# Mutating an antibody Fv against MlaB

The target is MlaB, a phospholipid transport system protein from Haemophilus influenzae: MLNWDLQKNNDKITLFLFGELSRSTLLPMWQQRGVFLSASTLDKTIVEWNLSDLQHIDSAGFAALCDFLRECQKLNKTVRLVYPPKQLLTLADLFGLSDWIANFI

The starting Fv: VH: EVQLVQSGAEVKKPGESLKISCKGSGYNFTKYSIGWVRQMPGKGLEWMGLILPRYDIIEYSPSFQGQVTISADKSITTAYLQWSSLKASDTAMYYCARDGYKPEEEGMSWGQGTLVTVSS VL: DIVMTQTPLSSPVTLGQPASISCRSSQSLLFNNTHTFLSWLQQRPGQPPRLLIYEGSKLASGVPDRFSGSGAGTDFTLKISRVEAEDVGVYYCMQTLQTQHTFGGGTKVEIK

The predicted pose of the binder on its target:
């Protein structure tokens, strides 16, 4: 099960991910990505992805997360990842993206 | 300028195999799901399932699981619906549809349909 | 599965008069208190479906403003303010909240 939530405060937008981000769970969030990746929704300079409750991520989930991060960058946002699970860092190394991911931490 | 162009009508006998196609153009094919919709003669619309090519995700509605195969070829921006053994009850119009992505997009775009007729 | 219930099944109407089509979903289609994942489709005789209304009330490109959508949550209405001959066909509501979309049973609009 994948769940997500979006919170706005004065300085930033925080996207929380809960549970599992994987090939078997990502499709509903992917289809609804226009809700959280639009310029009208992302109306702060800082976009933070909080992964503290993300318990599992696979290669498809990692690729989807990277696609989300790239879309935030295309909107000229300062993008941050907080509390990345070890699995994410391992996948980043596997895909040769550790330096790129480190820019968000 | 999104276009979904489907393959032509098919006349088949029960037990034969069939693969029909839906070619997408005017958009980034891999980043949008393509759904398949059945319309039996004189009946309404039924969602069969979808494919999201970017992550090779295929999902079927429960009543179509195991009845058809959905696939895609990203190199020619084409989605497929296929049967290994057609039944007379598969006689229907079949549409492909691309889901929308952003709020500013108009949502779903539809192909012109492929009529499949299965008769003994 | 979200069940979509559409009424009436048939709506014969005199040219120039209004038509109203109702759709009810078995659960709310409002997402994140901001977006309603309800669409209306028109299928003219012999043609594929086309999108009329998305997000409950937004007109798709090229759709005349005699069409309007309203409602929220679980109860939705499509209205045609003045029916024209080209409006003959079957109208479907569709939920897109879930990845496996579901359709209403359809409402046939015809000229009497």
């Amino acid at each position: 099960m994948l769940n997500w939530d979006l919170q706005k405060n004065n300085d930033k937008i925080t996207l929380f991910l809960f549970g599992e981000l994987s090939r078997s769970t990502l499709l509903p969030m992917w289809q609804q990505r226009g809700v959280f990746l639009s310029a009208s929704t992302l109306d702060k300079t800082i976009v933070e992805w909080n992964l503290s409750d993300l318990q599992h991520i696979d290669s498809a989930g990692f690729a989807a997360l990277c696609d989300f991060l790239r879309e935030c960058q295309k909107l000229n946002k300062t993008v941050r990842l907080v509390y990345p699970p070890k699995q994410l860092l391992t996948l980043a190394d596997l895909f040769g993206l550790s330096d790129w991911i480190a820019n968000f931490i | 300028e999104v276009q979904l162009v489907q393959s032509g009508a098919e006349v088949k006998k029960p037990g034969e195999s069939l693969k029909i196609s839906c070619k997408g153009s005017g958009y980034n094919f891999t980043k949008y799901s393509i759904g398949w919709v059945r319309q039996m003669p004189g009946k309404g619309l039924e969602w069969m399932g979808l494919i999201l090519p970017r992550y090779d995700i295929i999902e079927y509605s429960p009543s179509f699981q195991g009845q058809v195969t959905i696939s895609a070829d990203k190199s020619i921006t084409t989605a497929y619906l296929q049967w290994s053994s057609l039944k007379a009850s598969d006689t229907a119009m079949y549409y492909c549809a691309r889901d929308g992505y952003k709020p500013e997009e108009e949502g779903m775009s539809w192909g012109q349909g492929t009529l499949v007729t299965v008769s003994s | 599965d979200i069940v979509m219930t559409q009424t009436p099944l048939s709506s014969p109407v005199t040219l120039g008069q209004p038509a109203s089509i109702s759709c009810r979903s078995s659960q709310s289609l409002l997402f994140n208190n901001t977006h309603t994942f309800l669409s209306w489709l028109q299928q003219r005789p012999g043609q594929p479906p086309r999108l009329l209304i998305y997000e409950g009330s937004k007109l798709a490109s090229g759709v005349p403003d005699r069409f309007s959508g309203s409602g929220a949550g679980t109860d939705f209405t499509l209205k045609i303010s003045r029916v024209e001959a080209e409006d003959v066909g079957v109208y479907y509501c569709m939920q897109t909240l879930q990845t496996q979309h579901t359709f209403g049973g359809g409402t046939k609009v015809e000229i009497k």

The heavy chain (HC) covers helical target residues, including Leu26, Leu27, Trp30 and Asp67, while the light chain (LC) reaches Trp4, Gln32 and Val35. Residues marked HC or LC are the binder's, all others are the target's, and numbering is sequential along each chain. All structures and binding outcomes here are predicted rather than measured. Each mutant builds on the working design, the best so far.

## Mutant 1

Q: How do HC tyrosine 55 to phenylalanine, LC histidine 35 to leucine and LC threonine 99 to leucine affect binding?

A: Predicted strength is essentially unaffected, so the working design stays. HC Phe55, in CDR-H2, loses a hydrogen bond to Asp67 but still lies against Leu26 and Trp30, suggesting the hydroxyl is dispensable. LC Leu35 keeps Val35, while LC Leu99 keeps Leu27 and Pro28 but loses Gln31.

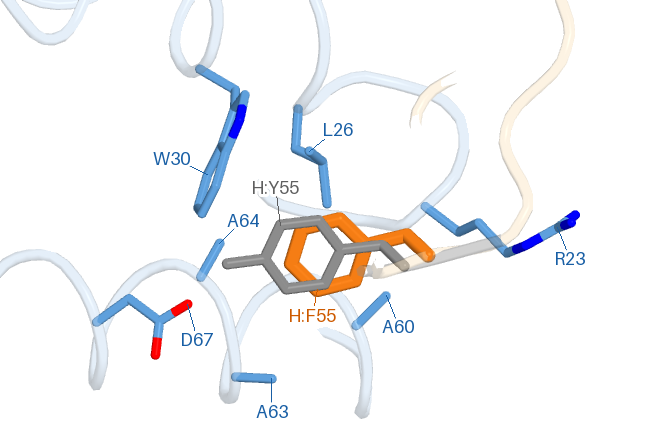
HC tyrosine 55 (old, gray) to phenylalanine (new, orange), with target residues including Trp30 and Asp67 in blue. Each close-up shows one of several predicted models, with close polar atoms joined by dashes; the text goes by what most predictions agree on, which may be fewer bonds.

## Mutant 2

Q: Would HC leucine 52 to histidine with HC tyrosine 55 to valine be preferred?

A: No, the working design is predicted to bind far better. Both original side chains touch Trp30. Adding polarity and removing a ring may spoil that hydrophobic patch, but the mutant cannot be placed reliably.

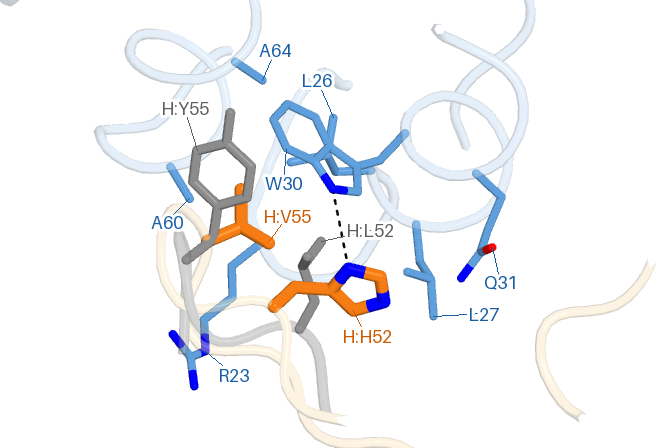
HC leucine 52 to histidine and tyrosine 55 to valine, with Leu27 and Trp30.

## Mutant 3

Q: Is binding better or worse after HC lysine 31 to valine, HC isoleucine 57 to tryptophan and LC asparagine 32 to threonine?

A: Far worse, by prediction, so none is kept. Tryptophan may be too bulky where HC Ile57 meets Leu26 and Leu27, but without a trustworthy model no single mutation can be blamed.

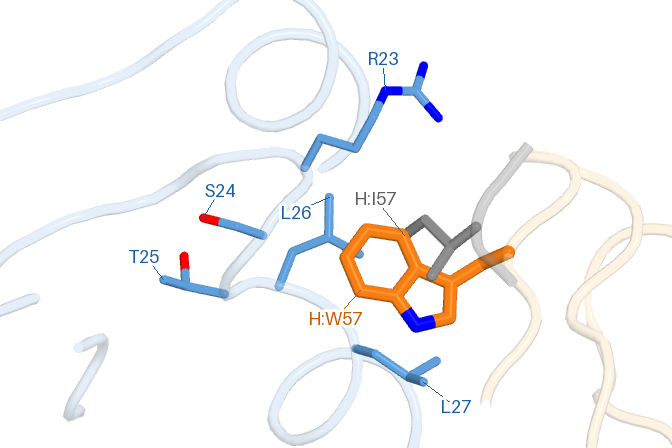
HC isoleucine 57 to tryptophan, with Leu26 and Leu27.

## Mutant 4

Q: Do HC lysine 31 to phenylalanine, HC tyrosine 101 to phenylalanine and LC phenylalanine 31 to valine tighten binding?

A: Yes, predicted binding is tighter, and all three carry forward. HC Phe31, in CDR-H1, keeps its backbone hydrogen bonds, adds contact with Asp67 and removes a positive charge near Lys74, plausibly easing repulsion. HC Phe101 adds Gly34, while LC Val31 gives up Val35. Their contributions cannot be separated.

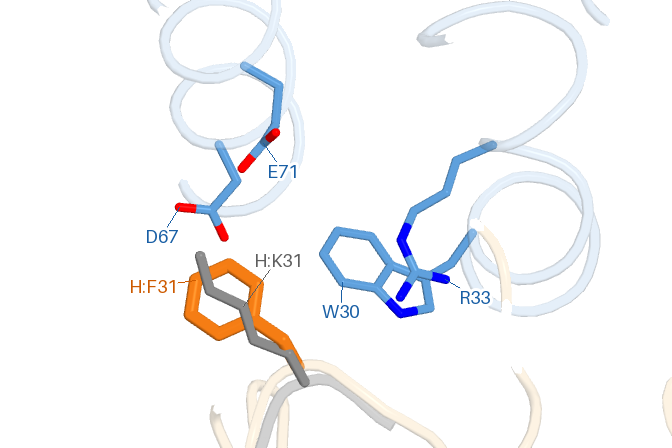
HC lysine 31 to phenylalanine, with Trp30 and Asp67.

## Mutant 5

Q: What do HC leucine 52 to valine and HC glutamate 59 to isoleucine do to binding?

A: They weaken predicted binding and are dropped. HC Ile59 still touches Leu27, but the shorter HC Val52 no longer does, nor does HC Leu50. Thinner hydrophobic cover over Leu27 may explain the decline.

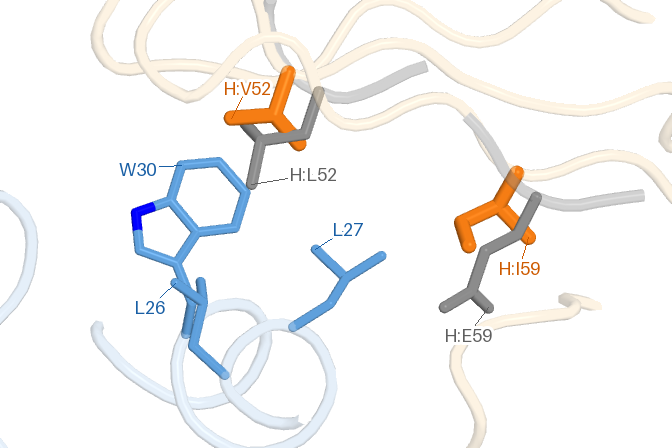
HC leucine 52 to valine and glutamate 59 to isoleucine, with Leu27 and Trp30.

## Mutant 6

Q: Do HC tyrosine 55 to histidine and LC threonine 99 to tyrosine improve, impair or maintain binding?

A: They are expected to maintain it, and neither is kept. HC His55 loses Trp30 and Asp67 but retains Leu26, Ala63 and Ala64, so a smaller ring may suffice. LC Tyr99 meets the same residues as the threonine.

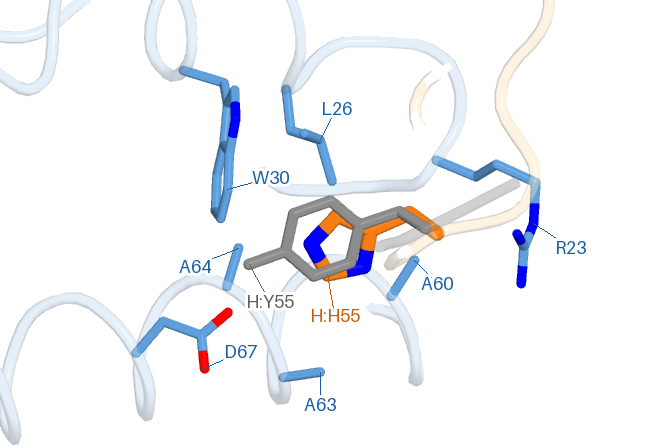
HC tyrosine 55 to histidine, with Leu26, Trp30 and Ala64.

## Mutant 7

Q: What is the impact of HC phenylalanine 31 to tyrosine with HC tyrosine 55 to phenylalanine?

A: Predicted binding strength increases, and both join the working design. The hydroxyl bonding to Asp67 moves from HC 55 to HC 31, while HC Phe55 adds Ala60. The pair may satisfy the carboxylate while leaving a fully nonpolar ring against the alanines.

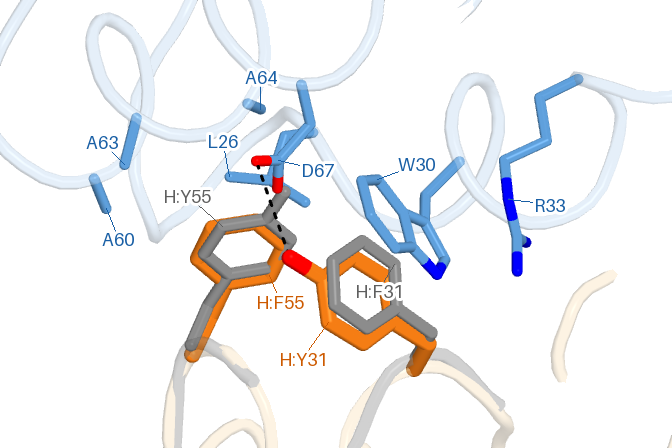
HC phenylalanine 31 to tyrosine and tyrosine 55 to phenylalanine, with Ala60 and Asp67.

## Mutant 8

Q: Would HC tyrosine 31 to phenylalanine with HC proline 103 to aspartate be preferred?

A: No, predicted binding is similar, so the working design stands. HC Phe31 loses the Asp67 hydrogen bond. In CDR-H3, where the proline has no consistent partner, HC Asp103 bonds to Ser38 and Ser40. These changes may cancel, or both may be minor.

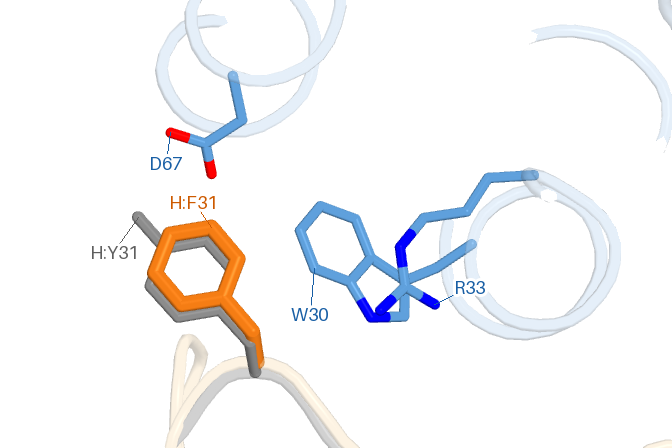
HC tyrosine 31 to phenylalanine, with Trp30 and Asp67.

## Mutant 9

Q: Is binding better or worse after HC glutamate 59 to tryptophan, HC lysine 102 to arginine and LC phenylalanine 37 to lysine?

A: Neither, by prediction, and none is kept. HC Trp59 retains Leu27, and HC Arg102 loses the lysine's salt bridge to Glu71. LC Lys37 exchanges packing against Gln32 and Val35 for a Gln32 hydrogen bond, perhaps an even trade.

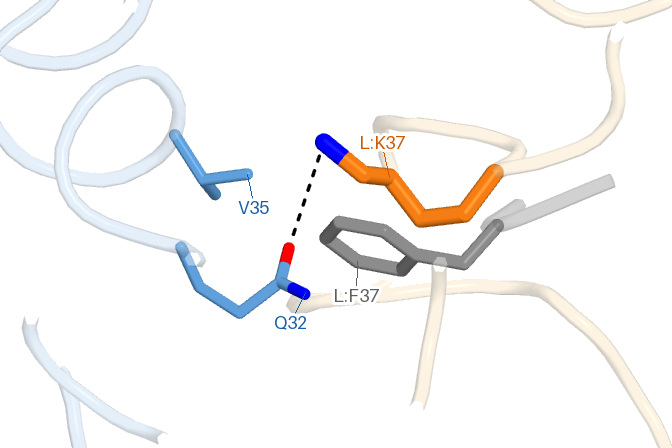
LC phenylalanine 37 to lysine, with Gln32 and Val35.

## Mutant 10

Q: Do HC leucine 50 to methionine and HC isoleucine 57 to tyrosine tighten binding?

A: No, modelled binding is looser, and both are dropped. HC Met50 keeps Leu27, but HC Tyr57 loses Arg23 and Leu26, and HC Leu52 and HC Glu59 lose Leu27. The larger ring may disturb the fit of CDR-H2.

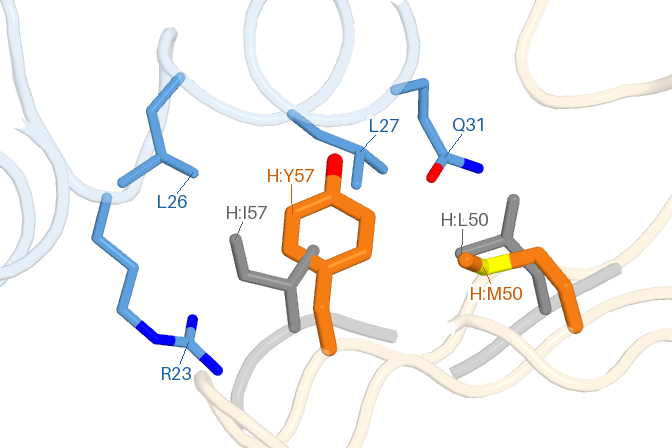
HC leucine 50 to methionine and isoleucine 57 to tyrosine, with Leu26 and Leu27.

## Mutant 11

Q: What do HC leucine 50 to methionine and LC histidine 35 to lysine do to binding?

A: Predicted binding holds steady, so the working design remains. HC Met50 and LC Lys35 preserve contact with Leu27 and Val35, respectively. Methionine thus seems tolerated, which points to HC Tyr57 as the liability in mutant 10.

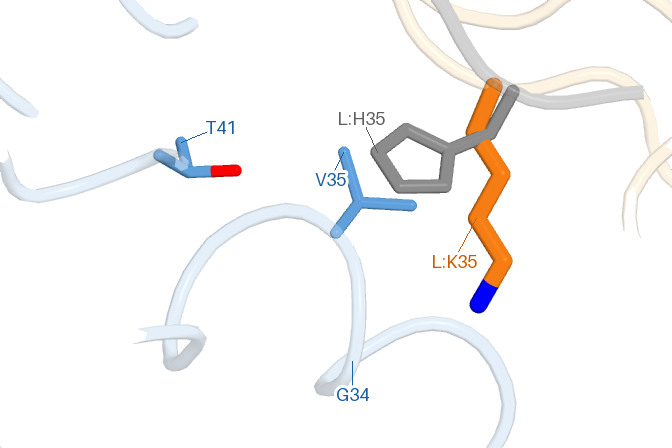
LC histidine 35 to lysine, with Val35 and Thr41.

## Mutant 12

Q: Do HC serine 33 to leucine and HC arginine 54 to methionine improve, impair or maintain binding?

A: They are expected to impair it and are discarded. HC Leu33 increases contact with Gln31, while HC Met54 trades the Asp67 salt bridge for contact with Trp30. The lost charge pair is a plausible cause, though it is not tested alone.

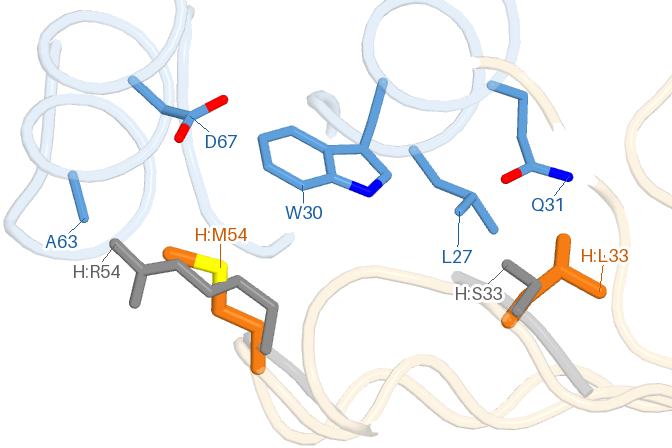
HC serine 33 to leucine and arginine 54 to methionine, with Gln31 and Asp67.

## Mutant 13

Q: What is the impact of HC lysine 102 to histidine with LC histidine 35 to phenylalanine?

A: Computed binding strength increases, and both carry forward. HC His102 gives up the Glu71 salt bridge. LC Phe35, in CDR-L1, reaches beyond Val35 to Trp4 and Thr41, which histidine, leucine and lysine do not, and LC Asn32 gains hydrogen bonds to Asp5 and the Leu6 backbone. The broad nonpolar ring may help, though neither mutation is isolated.

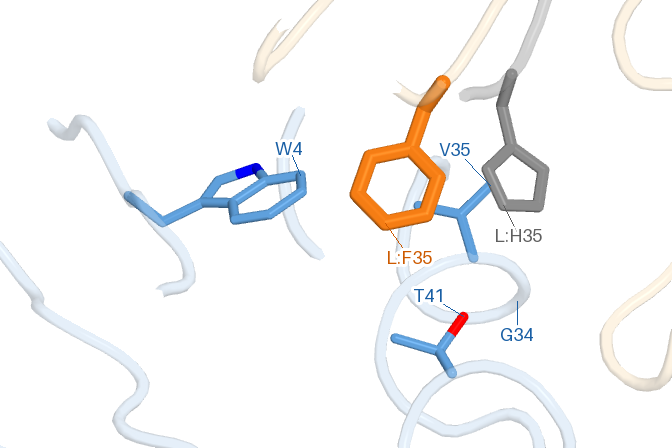
LC histidine 35 to phenylalanine, with Trp4, Val35 and Thr41.

## Mutant 14

Q: Would HC tyrosine 31 to methionine with HC leucine 50 to histidine be preferred?

A: No, predicted binding is similar, and neither is kept. HC Met31 loses Asp67 but still touches Trp30 and keeps its backbone hydrogen bonds to Trp30 and Arg33, so a ring seems optional. HC His50 only grazes Leu27, apparently at little cost.

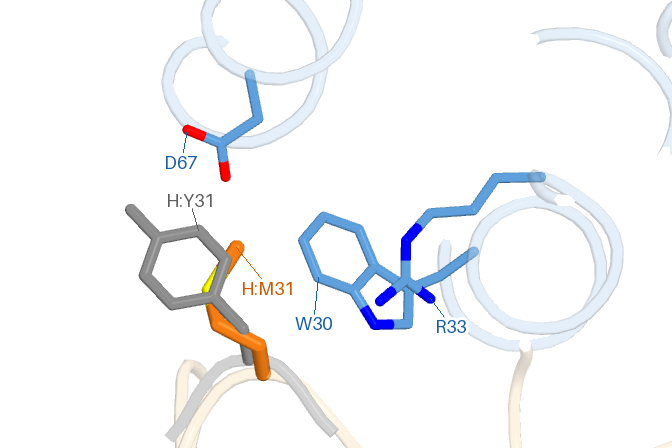
HC tyrosine 31 to methionine, with Trp30, Arg33 and Asp67.

## What the target wants

The best design is mutant 13, which includes the mutations of mutants 4 and 7 and is predicted to bind far better than the start: VH: EVQLVQSGAEVKKPGESLKISCKGSGYNFTYYSIGWVRQMPGKGLEWMGLILPRFDIIEYSPSFQGQVTISADKSITTAYLQWSSLKASDTAMYYCARDGFHPEEEGMSWGQGTLVTVSS VL: DIVMTQTPLSSPVTLGQPASISCRSSQSLLVNNTFTFLSWLQQRPGQPPRLLIYEGSKLASGVPDRFSGSGAGTDFTLKISRVEAEDVGVYYCMQTLQTQHTFGGGTKVEIK

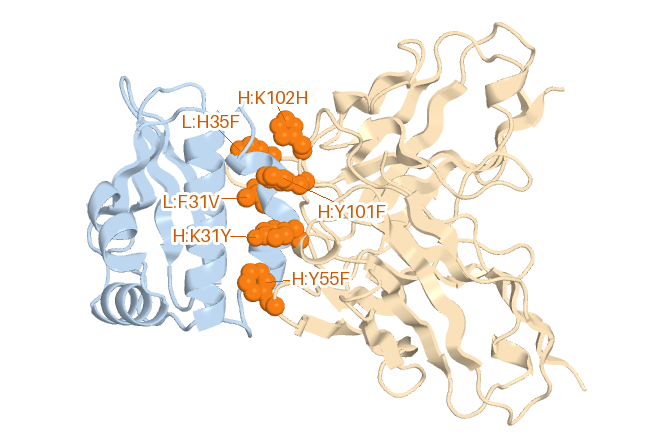
The final complex, with MlaB pale blue, the Fv pale orange and side chains that differ from the start as orange spheres.

The predictions favor a hydrophobic CDR-H2, with HC Leu52, HC Phe55 and HC Ile57 covering Leu26, Leu27, Trp30 and the nearby alanines. Beside Asp67, they favor a positive HC Arg54 and a sizeable uncharged residue such as tyrosine at HC 31. Across Trp4, Val35 and Thr41, they favor an aromatic LC Phe35. HC 50, HC 59 and LC 99 appear tolerant.

Because the mutations come in groups, these preferences are inferences. They argue against a shorter or polar HC 52, a small ringless HC 55, a bulky aromatic at HC 57, and losing the HC 54 salt bridge while enlarging HC 33.